Mutating a minibinder against a bacterial peptidase M17 protein

The target is a bacterial peptidase M17 leucyl aminopeptidase N-terminal domain-containing protein.

Target sequence: MKILVDTRDPGSIFSEFPVLWCFSDERPLKGMTGLLDWRLDTAISRLLMDGTLGGRWGEKVLICGFDAALPEGFLLVGLGPMGEFDEEKMREAGRLIARTMVNLKKRAVCMALPGSGIPGFDTSVVAEHFLHGLILEARDVEFTPTFLCSGYDVDEALLGFQKTKVSLKAHLQTDIIQVKS

Starting binder sequence: MKRRRVVIHISDSITITITVMEEDGKYYVTILFKDDDTGDRYAYFLVFDKDGNLLKFLFFLFL

All structures and changes in binding described here are computed predictions, unconfirmed by measurement.

The first design mutates the binder's Met21, which grazes target Arg46 from strand 2, to Phe. Against the starting sequence, the mutation is classed as neutral for predicted affinity. The ring rests on Arg46, apparently adding little. The parent, meaning the best design so far, changes only when a design improves on it, so Met21 stays.

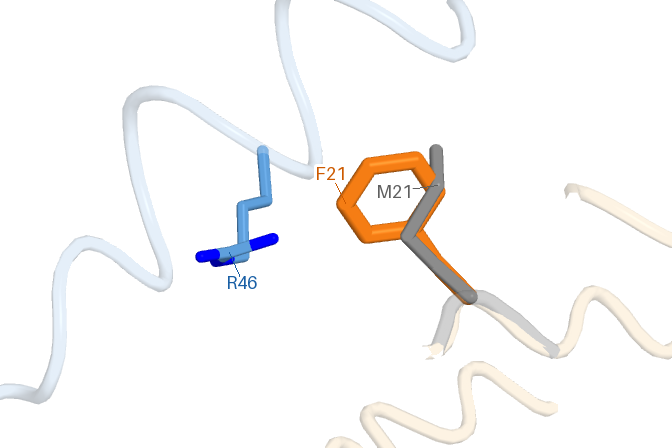
Met21 to Phe beside target Arg46, with the old side chain gray, the new one orange and target residues blue. In every panel, a dashed line is a polar contact in that particular model; the text follows the consensus of the predictions, so the two can differ.

Next come Phe57 to Tyr and Leu61 to Tyr, both in binder strand 5. Phe57 lies against target Phe66, and Leu61 pairs its backbone with target Leu62. The resulting binder is predicted to grip about as firmly as the parent. Tyr57 only brushes target Cys64 and Gly65, while Tyr61 keeps the backbone hydrogen bond, which needs no particular side chain.

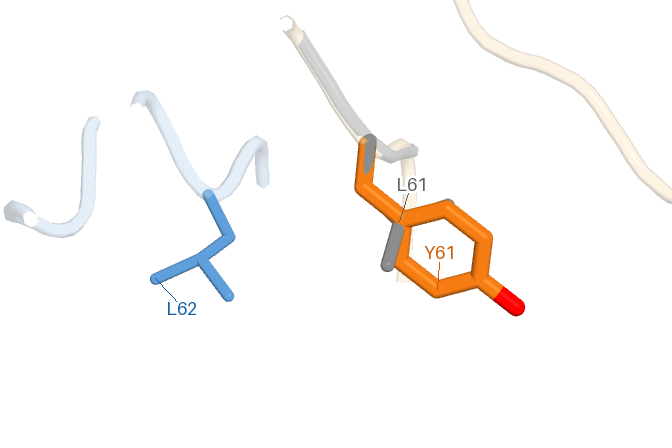
Leu61 to Tyr, with target Leu62.

In binder strand 3, Leu32 to Arg replaces a residue in faint contact with target Thr52. On this prediction, binding would be much the same. Arg32 presses against Thr52 and hydrogen-bonds to it, perhaps only repaying the cost of shedding water.

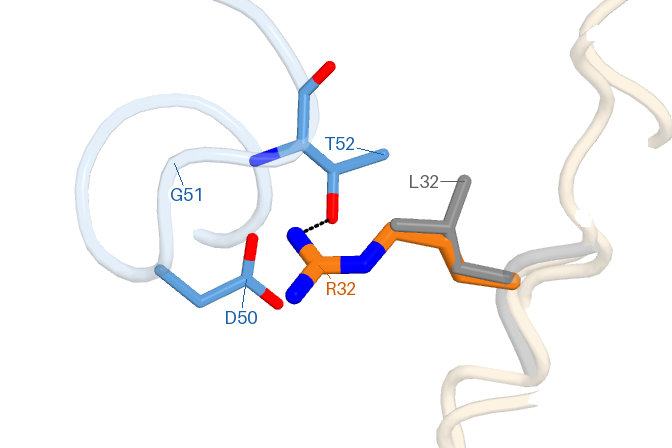
Leu32 to Arg, with target Asp50, Gly51 and Thr52.

Leu58 to Met alters a strand 5 side chain that sits on target Leu40. For predicted binding, the mutation is neutral. Methionine keeps that contact and reaches target Ala43 and Phe66, while binder Phe57 meets target Gly65. Either hydrophobic side chain seems to suit this patch.

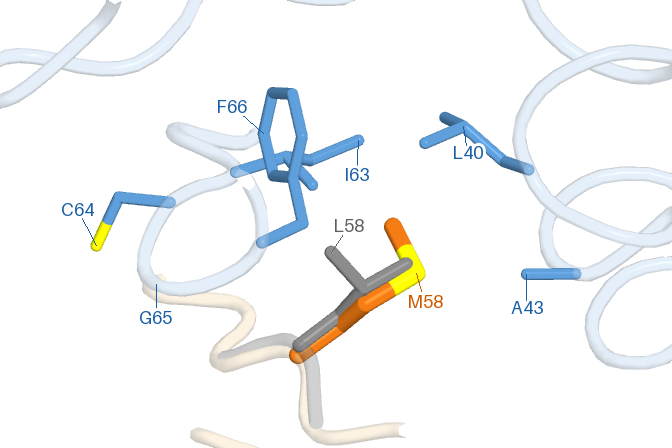
Leu58 to Met, with target residues including Leu40, Ala43 and Phe66.

The binder's Ala43, in strand 4, skims target Thr52 and is mutated to Asn. Incorporating this change is expected to leave affinity about level. The larger side chain settles against Thr52, but binder Phe60 loses touch with target Leu53, and the exchange brings no evident benefit.

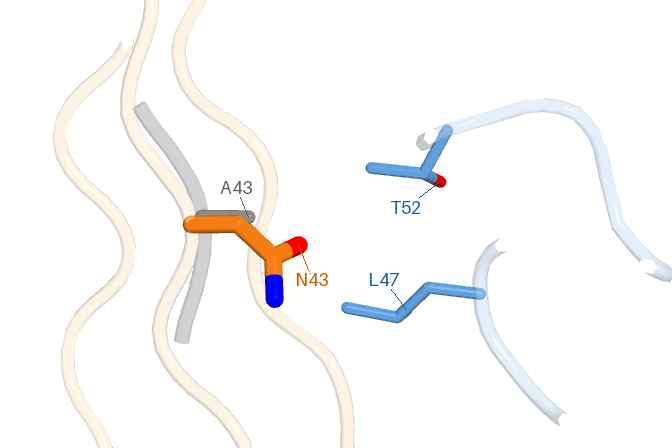
Ala43 to Asn, with target Leu47 and Thr52.

Leu63 to Asn changes the binder's C-terminal residue, which forms a backbone hydrogen bond with target Lys60 and nestles against both Lys60 and target Leu104. Modelled in the complex, this variant appears to bind more weakly. Asn63 keeps the Lys60 interactions but loses Leu104, suggesting that a polar amide cannot replace leucine's hydrophobic contact. Elsewhere, binder Leu32 gains contact with target Thr52, and binder Phe60 leaves target Leu53.

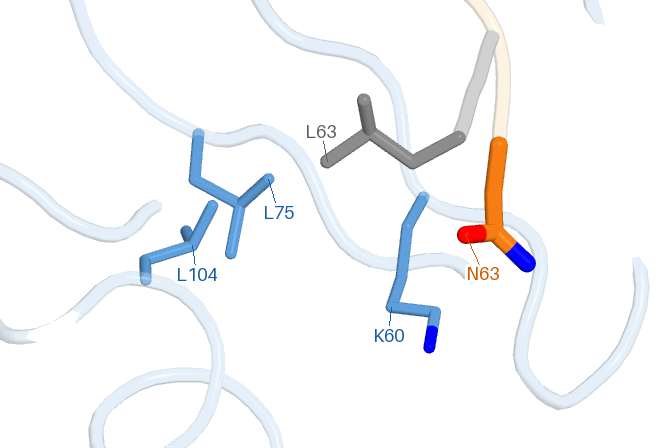
Leu63 to Asn, with target Lys60, Leu75 and Leu104.

Leu58 to Tyr returns to the binder position resting on target Leu40. The prediction classes it as affinity-neutral. Tyrosine stays on Leu40 and hydrogen-bonds to target Asp41, but binder Lys56 comes off Leu40, possibly cancelling the gain.

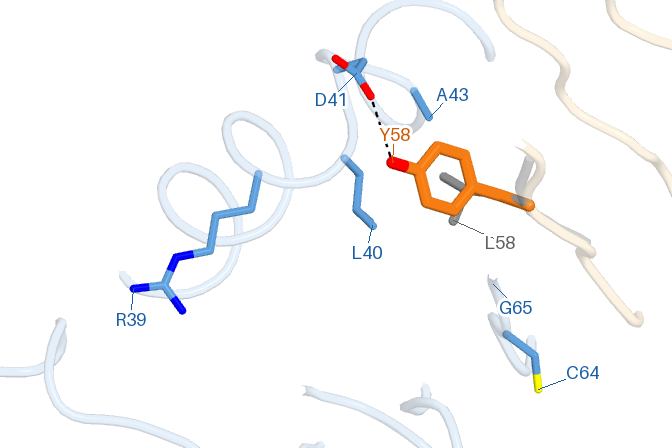
Leu58 to Tyr, with target residues including Leu40 and Asp41.

The next design combines Arg41 to Tyr in strand 4 with Lys56 to Gln in strand 5. Binder Arg41 hydrogen-bonds to the backbone of target Thr52 near the like-charged target Arg56, while binder Lys56 lies on target Leu40 and forms a salt bridge with target Asp41. The pair yields a modelled grip about as firm as the parent's. Tyr41 retains the hydrogen bond, and Gln56 makes one with Asp41. Relief of repulsion may balance the lost salt bridge and packing.

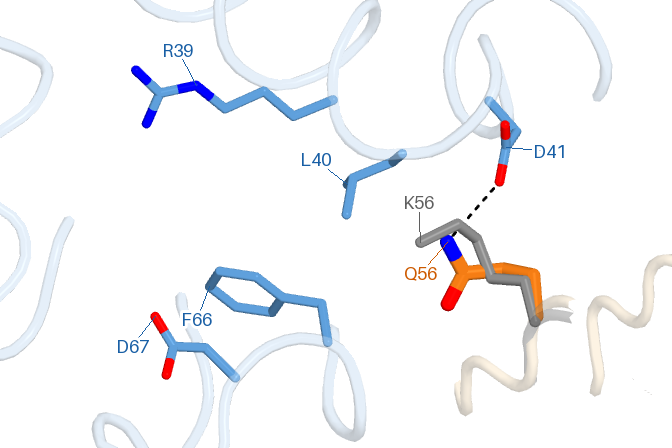
Lys56 to Gln, with target residues including Arg39, Leu40 and Asp41.

Lys56 to Phe puts a ring in place of that same lysine, beside target Leu40 and Asp41. By this calculation, binding would hardly differ. Phe56 touches both without a salt bridge, while binder Lys26 forms one with Asp41 and binder Tyr28 adds a hydrogen bond to it. These residues may be compensating.

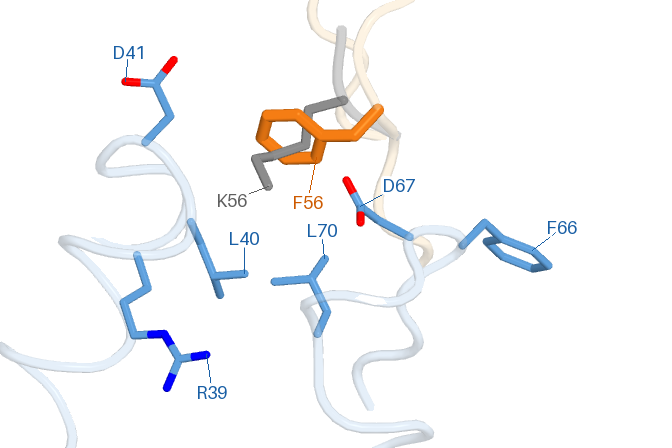
Lys56 to Phe, with target residues including Leu40, Asp41 and Phe66.

Leu55 to Met and Leu61 to Ile come together in binder strand 5. Leu55 has no lasting target contact, and Leu61 makes its backbone bond with target Leu62. The combination is neutral for computed binding. Met55 finds no steady partner either, while Ile61 keeps the bond and also leans on Leu62. Binder Leu32 gains target Thr52 and binder Phe60 loses target Leu53, shifts that seem to matter little overall.

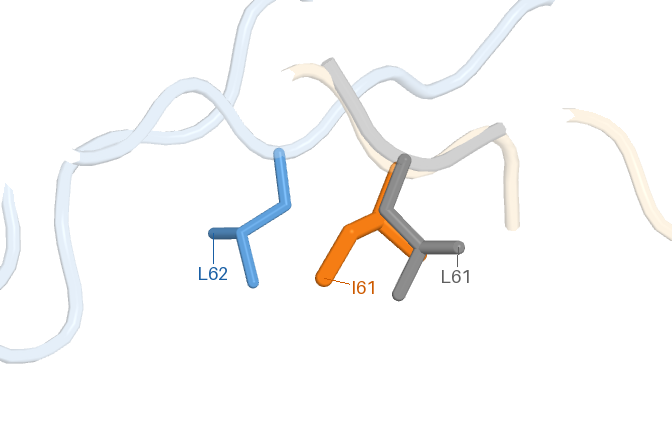
Leu61 to Ile, with target Leu62.

Leu63 to Glu places an acidic side chain where the binder meets target Lys60 and Leu104. Introducing it is predicted to reduce affinity. Glu63 holds on to Lys60 without forming a salt bridge, and the Leu104 contact disappears, the likely cause. Binder Phe60 also leaves target Leu53, but that happens in neutral designs too.

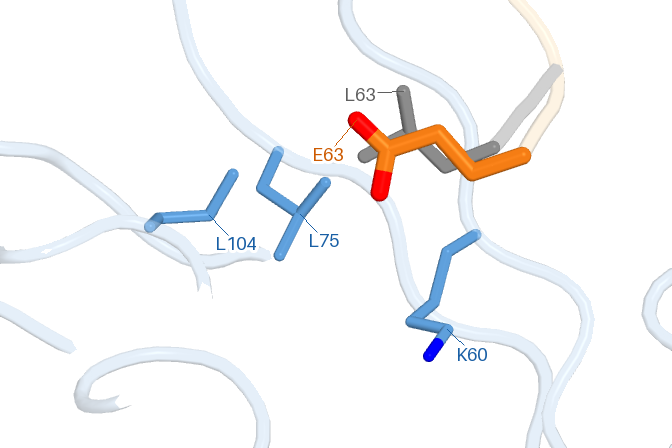
Leu63 to Glu, with target Lys60, Leu75 and Leu104.

Arg5 to Tyr in binder strand 1 is paired with Tyr28 to Lys in strand 3. Arg5 only just reaches target Asp50, whereas Tyr28 lies against target Arg46. In the modelled complex, this variant looks like a weaker binder. Tyr5 has no stable contact, and Lys28 brings a positive charge close to Arg46. The shifts at binder Leu32 and Phe60 recur. Trading ring packing for repulsion is a plausible cause, though neither mutation is tested alone.

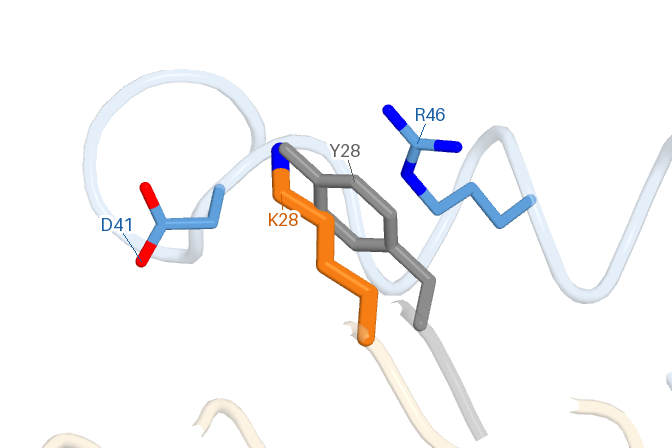
Tyr28 to Lys, with target Asp41 and Arg46.

Leu63 to Arg swaps the leucine on target Lys60 and Leu104 for a long, basic residue. It is classed as strongly reducing predicted affinity. The Lys60 interactions survive, but Leu104 is lost again, as is binder Phe60's contact with target Leu53. Positive charge beside Lys60 may compound the missing hydrophobic contact.

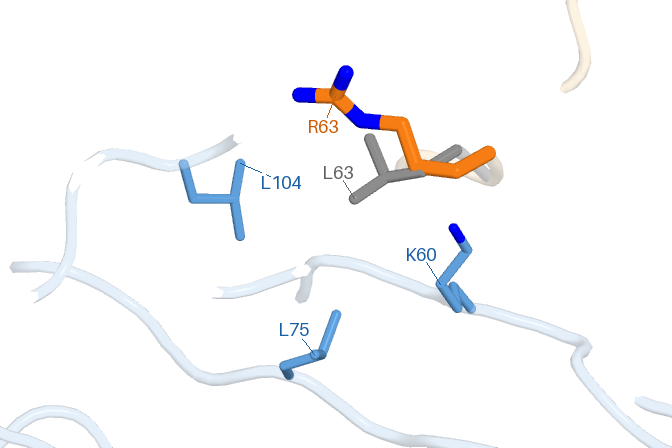
Leu63 to Arg, with target Lys60, Leu75 and Leu104.

Phe57 to Lys and Phe60 to Val replace two rings in binder strand 5. Phe57 touches target Phe66, and Phe60 sits among target Leu47, Leu53, Val61 and Ile63. Together they yield a binder predicted to grip more firmly, and it becomes the parent. Lys57 only grazes target Cys64, Gly65 and Phe66, while Val60 keeps Val61 and Ile63. Binder Met21 now reaches target Met49, and binder Leu58 reaches target Ile63. Valine is small and favors strands, so it may let the binder seat better, but the contacts do not settle the cause and neither mutation can be credited alone.

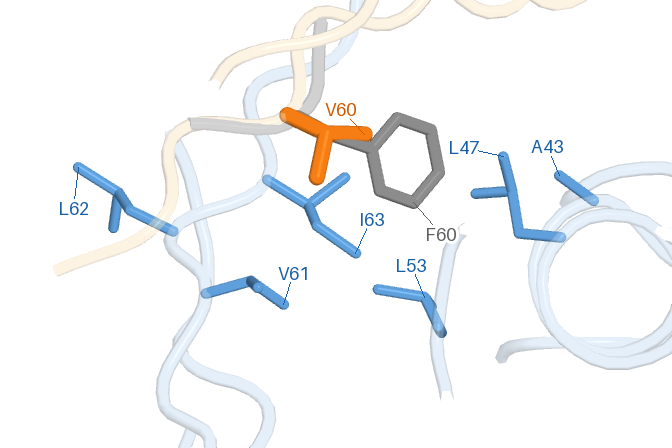
Phe60 to Val, with target residues including Leu47, Leu53, Val61 and Ile63.

Thr30 to Ile changes a strand 3 residue that, in this parent, hydrogen-bonds to target Asp50 and touches target Thr52. On this prediction, binding would be essentially unchanged. Ile30 lies against target Leu47, Asp50 and Thr52, and binder Arg3 and Arg5 form salt bridges with Asp50. Losing the hydrogen bond, along with binder Met21's contact with target Met49, may offset these gains.

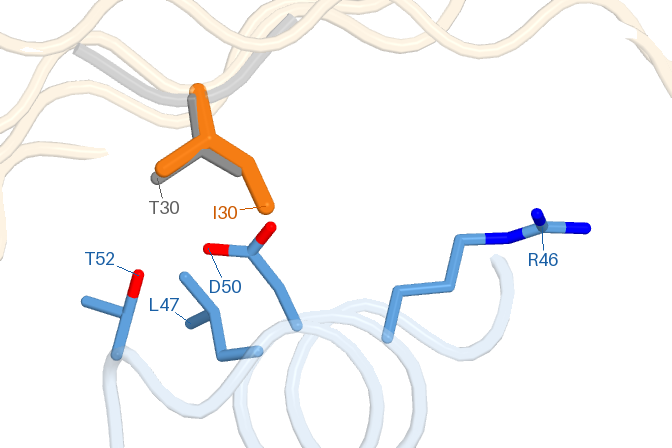
Thr30 to Ile, with target Arg46, Leu47, Asp50 and Thr52.

Tyr28 to Asp and Leu61 to Phe alter the ring on target Arg46 and the backbone partner of target Leu62. For predicted binding, the pair is highly detrimental. Phe61 keeps the backbone bond. Asp28 forms a salt bridge with Arg46, but binder Glu23 loses its own, and binder Lys26 now sits near that like-charged arginine. Since position 61 tolerates Tyr and Ile in other pairings, suspicion falls on losing Tyr28, though this is not isolated.

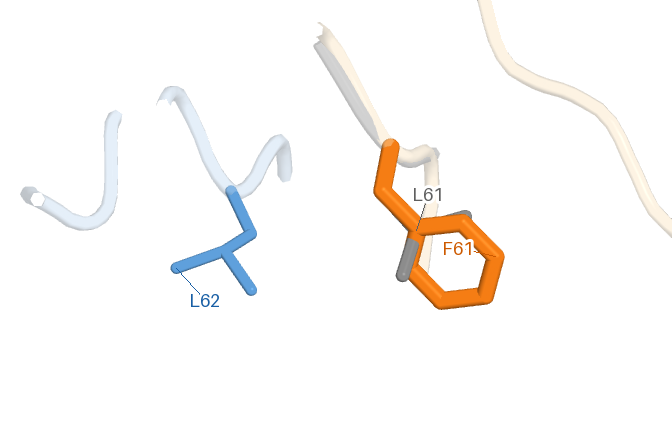
Leu61 to Phe, with target Leu62.

Lys56 to Arg changes a binder residue that, in this parent, rests on target Leu40 and Asp41 without a salt bridge. Incorporating it is predicted to boost affinity, and it is carried forward. The arginine keeps both contacts, forms a salt bridge with Asp41 and hydrogen-bonds to the backbone of target Arg39. Its broad guanidinium group probably serves both partners in a way Lys, Gln and Phe do not, although the latter two are tested in the earlier parent. Binder Arg3 also meets target Asp50, and binder Leu61 and Leu63 close against target Leu62.

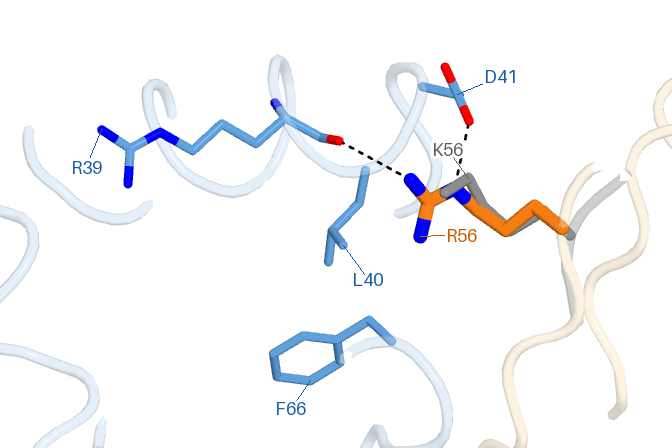
Lys56 to Arg, with target Arg39, Leu40, Asp41 and Phe66.

The best design overall carries Lys56 to Arg, Phe57 to Lys and Phe60 to Val. It is predicted to bind better than the start, and its interface is modelled with confidence.

Final binder sequence: MKRRRVVIHISDSITITITVMEEDGKYYVTILFKDDDTGDRYAYFLVFDKDGNLLRKLFVLFL

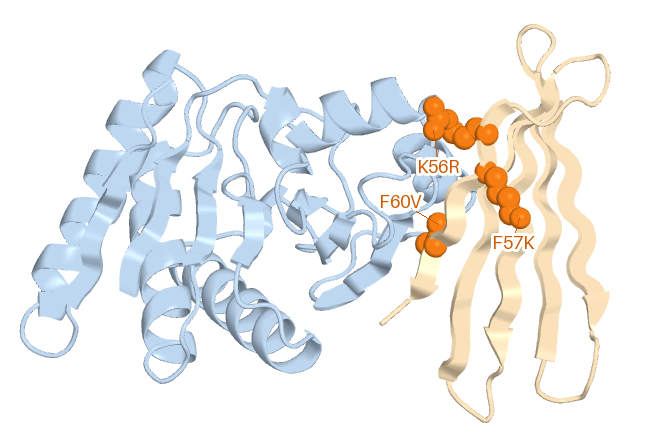
The whole final complex, with the target pale blue, the binder pale orange and side chains that differ from the start as orange spheres.

The predictions favor a binder that pairs along the target's strand, with the backbones of binder residues 59, 61 and 63 bonded to target Cys64, Leu62 and Lys60. At one end, they favor arginine at binder position 56, reaching target Arg39 and Asp41. At the other, they favor leucine at 63, against target Leu104. Between these, hydrophobic side chains at binder positions 58, 60 and 62 cover target Leu40, Ile63, Val61 and Leu53, with the compact Val60 favored in combination with Lys57.

Beside that strand, the predictions favor keeping binder Tyr28, Phe45 and Glu23 around target Arg46, supplying rings for packing and an acid for a salt bridge. Binder positions 21, 30, 32, 43 and 58 accept the substitutions tried, but their added contacts bring no clear predicted gain. The changes to avoid are polar or charged side chains at binder position 63 and, on the less certain evidence of paired mutations, a charge of either sign in place of Tyr28.